The target was a DUF465 domain-containing protein from Alphaproteobacteria.

Target sequence: MRSSFQPKGRSLGMSNTPHTLGEEFPGQLEAIHALKAKNARFAQILEEYDSVNDRIHRAETKIEPVSQEEETNLRKQRLALKDRIAEALAEA

Starting nanobody, numbered sequentially along the chain: QLQLVESGGGLVQAGGSMRLSCAASGSIIGYMIGWHRQAPGKQRELVAAILIGTTTYDDSVKGRFTISRDNTKNTVYLQMNSLKVEDTAVYYCARIGYSESGGDYWGQGTQVTVSS

In silico complex, binder last:
């Protein structure tokens, strides 16, 4: 329980946004939350992942379109951030 | 094996400007990169860090230093303006790991000397 609206907090619910952390790391959300609570650098990576993922979703649905080049750059960033999350979880 | 190479250091008068570069031998997209410095007789300290578009700065350099990156060149920059004698230090580029131990790859450093 976080803010007044509650915990799954983008403009859309998790079921409507693809590439959620739960989808990309099945069975590992508890480990993700535990590491986030004790490692501020890891928390930063998760925030960047969610931000980049939201940006991609808005571009794909034309809510906030961007160029094809920027969309490609955002997807590269998301993949790189996913790899860092995976590495951090493997080391925890 | 990632290699980080700093360049751009040297002698500059107080009030001047200098730009440091940190060239990486491979992709640094998704990694947190930091500039650190160590003045004579002091502990090494983080000066600025960047992850994707998010930047952080030590209070002593806010408004004077700017960290940035060029992903096409795998290079991170530190633009230093309004330099002071107390900015004299060896400046190190590091890839900052996600563990509590700090940086996991370090450059060899570049000397910055600010004369009055």
């Amino acid at each position: 329980m976080r803010s007044s609206f509650q915990p799954k907090g983008r403009s859309l619910g998790m079921s409507n946004t693809p590439h959620t952390l739960g989808e990309e790391f099945p069975g590992q959300l508890e480990a993700i939350h535990a590491l986030k609570a004790k490692n501020a650098r890891f928390a930063q990576i998760l925030e960047e992942y969610d931000s980049v993922n939201d940006r991609i979703h808005r571009a794909e649905t034309k809510i906030e379109p961007v160029s094809q080049e920027e969309e490609t750059n955002l997807r590269k960033q998301r993949l790189a951030l996913k790899d860092r999350i995976a590495e951090a979880l493997a080391e925890a | 094996q990632l290699q980080l190479v700093e360049s751009g250091g040297g002698l500059v008068q107080a009030g001047g400007s200098m730009r440091l570069s940190c060239a990486a031998s491979g992709s640094i997209i998704g990694y947190m990169i930091g500039w650190h410095r160590q003045a004579p007789g002091k502990q090494r300290e983080l000066v600025a860090a960047i992850l994707i578009g998010t930047t952080t700065y030590d209070d002593s350099v806010k408004g004077r230093f700017t960290i940035s990156r060029d992903n096409t060149k795998n290079t991170v920059y530190l633009q230093m303006n309004s330099l002071k004698v107390e900015d004299t230090a060896v400046y190190y580029c590091a890839r900052i790991g996600y563990s509590e131990s700090g940086g996991d790859y370090w450059g060899q450093g570049t000397q910055v000397t600010v004369s009055s």

All structures and binding effects described here were computed, not measured.

## Round 1: Position 31

Y31F, in CDR1, left computed binding about the same. The tyrosine had packed against target R84 and hydrogen-bonded to it, whereas phenylalanine kept only the packing, suggesting that the hydroxyl contributed little. The starting nanobody remained the working design.

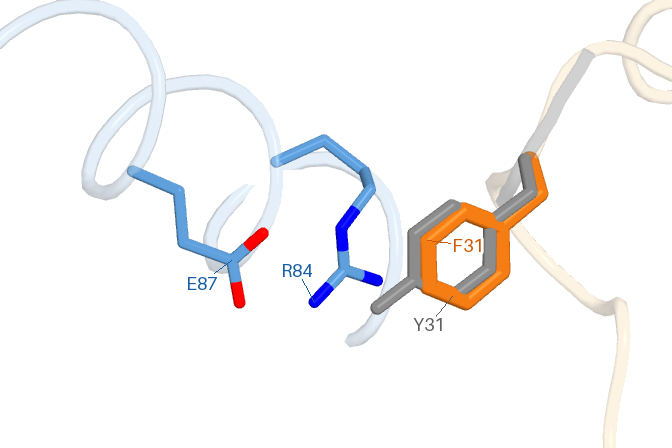
Y31F beside target R84 and E87, with the old side chain gray, the new one orange and target residues blue. Only one of the repeated predictions is pictured each time, with dashes for its possible hydrogen bonds; only those that persist from model to model count as bonds in the text.

## Round 2: Position 98

With Y98L, in CDR3, the modelled interaction got stronger. Leucine preserved the backbone hydrogen bond to target N39 and the contact with A88, and added packing against R41, F42 and I45. Its compact, branched side chain apparently fitted this largely nonpolar patch better. Y98L entered the working design.

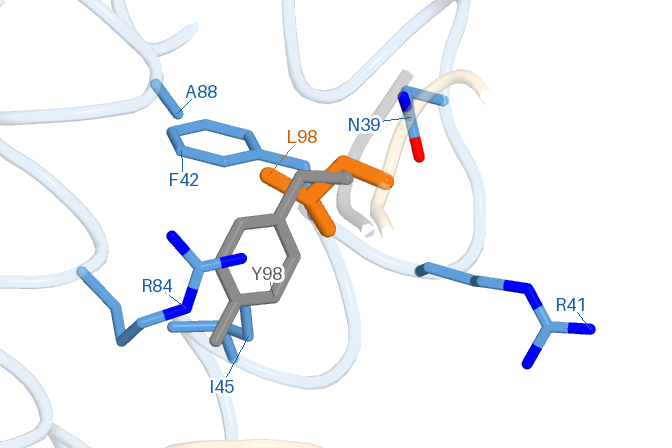
Y98L among target N39, R41, F42, I45 and A88.

## Round 3: Position 53

The CDR2 substitution G53L was expected to reduce affinity and was not kept. Glycine had only grazed target E48, while leucine packed against it and formed a backbone hydrogen bond. Binder I52 and T54 also gained backbone bonds to that glutamate, although I52 stopped packing on it. These contacts did not readily explain the decline.

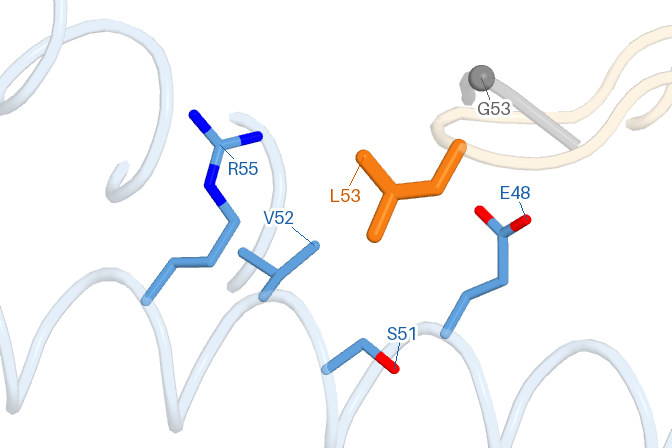
G53L near target E48, S51, V52 and R55.

## Round 4: Positions 99 and 102

When S99I and G102E were combined in CDR3, computed binding went down. Neither original residue had held a steady contact. Isoleucine now rested on target E91, and the new glutamate formed a salt bridge with target R84 but lay close to E87. Repulsion there, or the lost packing of binder I96 on target R41, may have outweighed the gains. The pair was dropped.

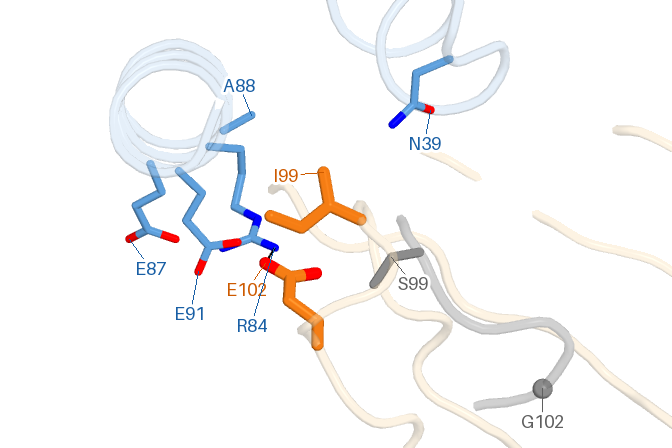
S99I and G102E near target R84, E87 and E91, with the old binder laid onto the new pose.

## Round 5: Positions 31 and 98

Y31E with L98W made the modelled interaction weaker, and neither was retained. Glutamate exchanged packing on target R84 for a salt bridge. Tryptophan extended the leucine's contacts to target R84 and E87 but lost the backbone bond to N39. The added contacts may not have repaid those losses, though neither substitution could be blamed alone.

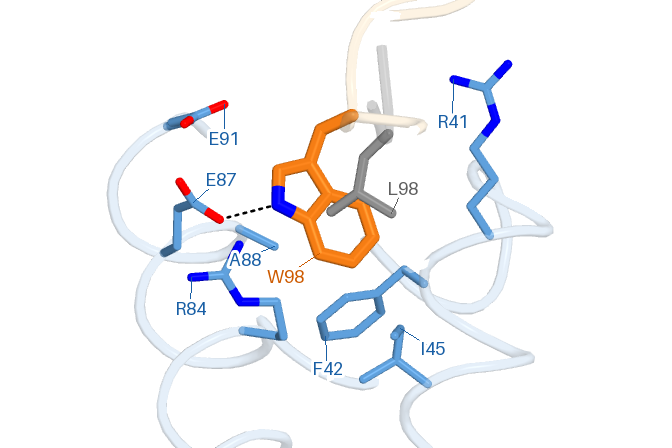
L98W among target F42, I45, R84, E87 and A88.

## Round 6: Positions 31 and 52

After Y31L and I52F, computed binding went down. Leucine still packed on target R84, but phenylalanine left Q77 and reached Q44 and I45 as the pose shifted. Binder L51 lost its packing on target I45 and E48, and binder T54 lost its hydrogen bond to E48. The larger ring may have displaced its CDR2 neighbours. The working design stood.

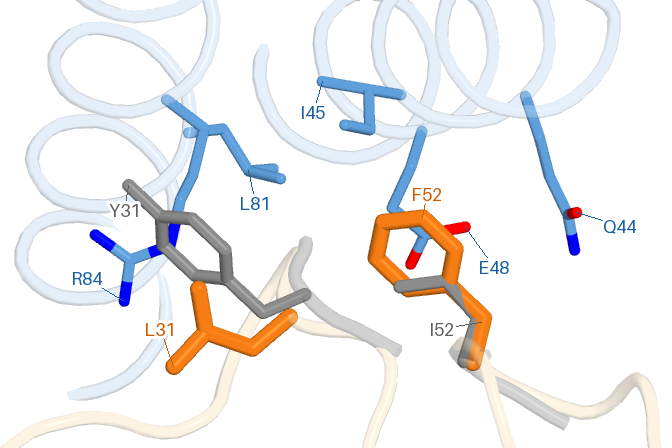
I52F and Y31L near target I45, E48, L81 and R84, with the old binder laid onto the new pose.

## Round 7: Positions 52, 99 and 101

Together, I52V, S99I and S101P were expected to reduce affinity and were set aside. Valine kept target E48 and L81 but no longer reached Q77. At two previously unengaged CDR3 positions, isoleucine packed on target L35 and A88, and proline brushed R41. Shortening binder residue 52 was a plausible cost, but it was not tested separately.

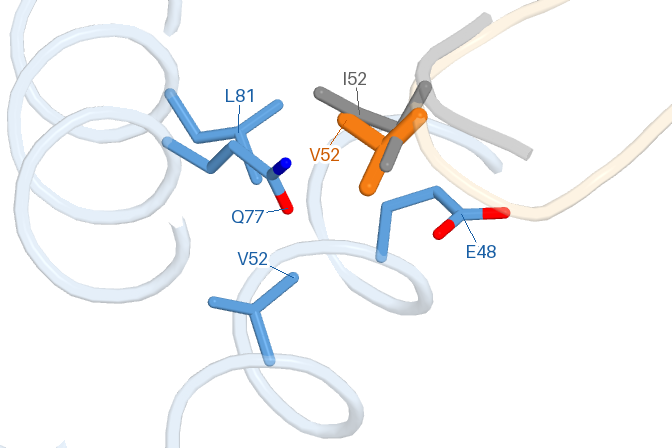
I52V beside target E48, V52, Q77 and L81.

## Round 8: Position 51

L51N made the modelled interaction much weaker. Leucine had lain against target Q44, I45 and E48, whereas asparagine offered only a hydrogen bond to Q44. Binder I52, T54 and I96 also lost contacts. A small polar group apparently could not replace nonpolar coverage of this helix, and leucine stayed.

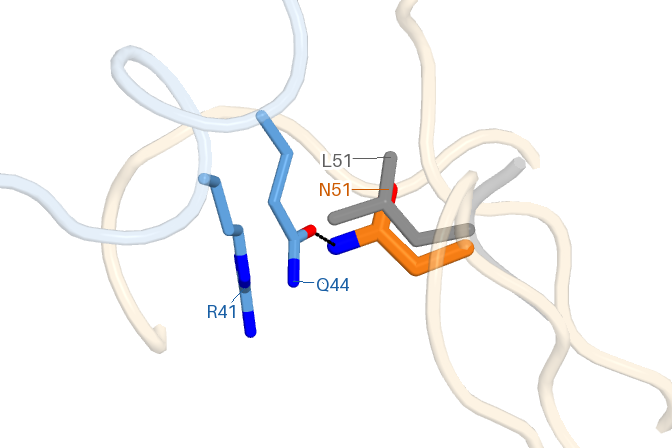
L51N near target R41 and Q44, with the old binder laid onto the new pose.

## Round 9: Positions 52 and 98

With I52L and L98K, computed binding went down sharply, and the pair was discarded. No reliable pose emerged, so new contacts could not be assigned. Placing a charge where leucine had met target F42 and I45 may have been costly, as may the altered branching at binder position 52.

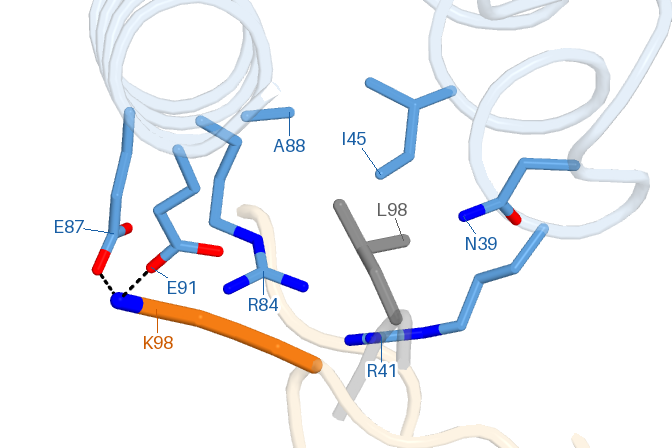
L98K with target N39, R41, I45, R84 and A88.

## Round 10: Positions 31 and 51

Y31W plus L51T was expected to reduce affinity greatly and was not adopted. Again the nanobody could not be placed with confidence. The result was consistent with a need for leucine's nonpolar bulk at binder position 51, although tryptophan may also have interfered.

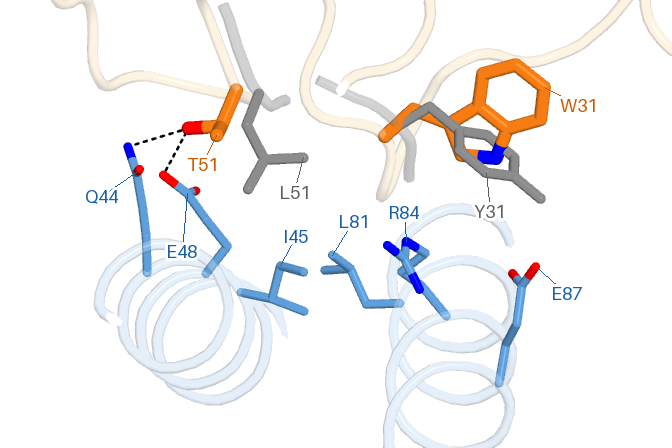
L51T and Y31W with target Q44, I45, E48 and R84.

## Round 11: Position 31

Y31Q weakened the modelled interaction. Where tyrosine had packed against target R84, glutamine scarcely reached it, and binder R95 now lay near that like charge while pairing with target E87. Since phenylalanine had been tolerated, a flat ring against the arginine seemed to be the useful feature. Tyrosine was retained.

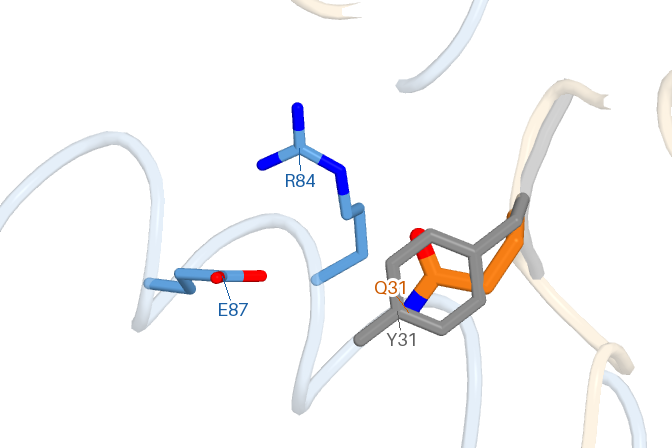
Y31Q beside target R84 and E87.

## Round 12: Positions 99 and 100

With S99I and E100D, computed binding went up, and both joined the working design. Neither position had been steadily engaged. Isoleucine now packed on target L35, N39, F42 and A88, while aspartate only skimmed R41. Elsewhere, binder L51 gained target L81 and R84, and binder G53 formed a backbone bond to target E48. The nonpolar packing offered a likely explanation, but S99I had also appeared in two unfavorable combinations, so its partners seemed to matter.

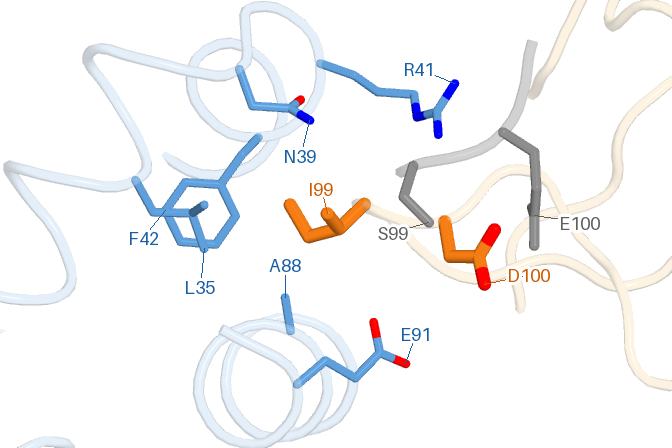
S99I and E100D among target L35, N39, R41, F42 and A88.

## Round 13: Positions 32, 53 and 101

M32P, G53L and S101P together made the modelled interaction far weaker and were rejected. Binder M32 had packed on target R41 and I45, but proline kept only R41. Leucine merely preserved the backbone bond to target E48, and binder P101 gave up serine's hydrogen bond to target R41. Binder G30 also lost its backbone bond to target R84, perhaps because proline constrained CDR1.

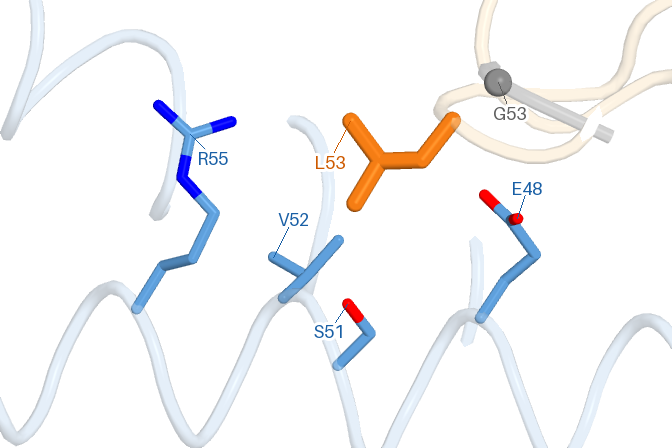
G53L alongside target E48, S51, V52 and R55.

## Round 14: Positions 32 and 98

The pair M32S and L98P was expected to reduce affinity, leaving the working design unchanged. Serine lost methionine's contacts with target R41 and I45. Proline gained a backbone bond with target F42 but gave up one to R41, along with packing on I45. Withdrawing two side chains from that nonpolar residue plausibly contributed.

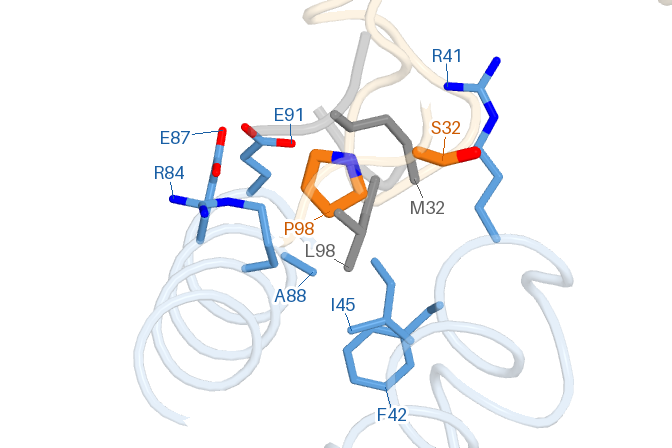
L98P and M32S near target R41, F42, I45 and A88.

## Round 15: Position 53

When G53L was tried alone on the updated working design, computed binding went down steeply. Leucine kept glycine's backbone bond to target E48 without adding packing, and binder G97 lost its backbone bond to target R41. These modest changes did not fully account for so large a drop. Glycine stayed.

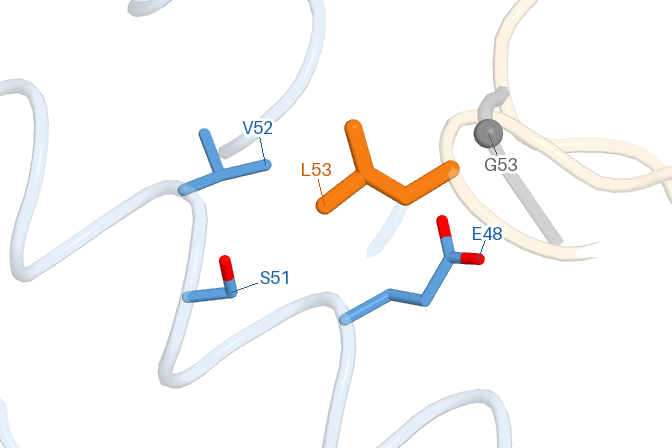
G53L beside target E48, S51 and V52.

## Round 16: Positions 32, 53 and 101

The combination of M32K, G53L and S101P was expected to enhance affinity, and all three were carried forward. In a shifted pose, lysine traded methionine's packing for a hydrogen bond to target Q44. Leucine kept the bond to target E48 and now packed on S51, V52 and R55, while proline rested against R41 in place of serine's hydrogen bond. Binder I29 regained target Q77 and A80.

This variant differed from that of round 13 only in having lysine rather than proline at position 32. Lysine may therefore have permitted a pose in which the leucine, twice unfavorable alone, found a surface to cover.

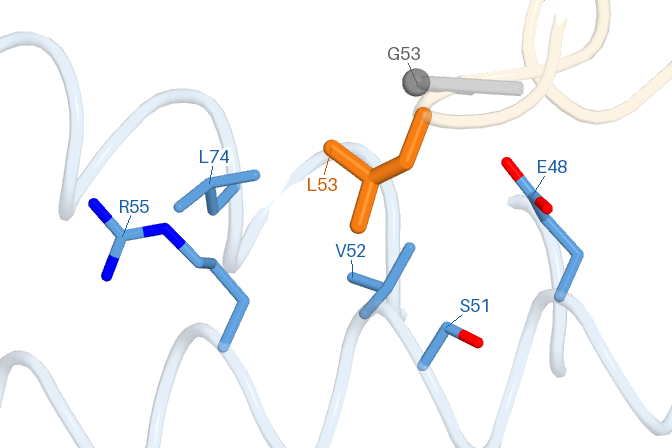
G53L near target E48, S51, V52 and R55, with the old binder laid onto the new pose.

## The resulting design

The best design came from round 16 and carried M32K, G53L, Y98L, S99I, E100D and S101P. Its modelled interaction was far stronger than that of the starting nanobody, and its interface was predicted with confidence.

Final sequence: QLQLVESGGGLVQAGGSMRLSCAASGSIIGYKIGWHRQAPGKQRELVAAILILTTTYDDSVKGRFTISRDNTKNTVYLQMNSLKVEDTAVYYCARIGLIDPGGDYWGQGTQVTVSS

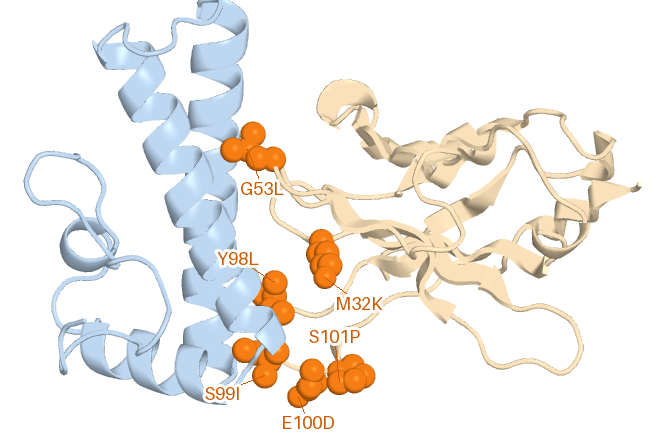
The final complex, with the target pale blue, the binder pale orange and side chains that differ from the start as orange spheres.

The predictions favored aliphatic side chains on two target patches. In CDR3, binder L98 and I99 covered target L35, F42, I45 and A88. In CDR2, binder L51, I52 and L53 covered the surface around target E48, V52, Q77 and L81. Polar contacts complemented this packing: the backbone of binder residues 52 to 54 bonded to target E48, while target R41 met the backbone of binder G97 and D100 and formed a salt bridge with binder D104. In CDR1, the models preferred tyrosine or phenylalanine at position 31, against target R84.

The predictions disfavored small polar residues at binder position 51 and glutamine at 31. Replacements of binder I52 or L98 also fared poorly, though they were only tried in combinations. Leucine at 53 was disfavored as a lone substitution and favored only alongside K32 and P101.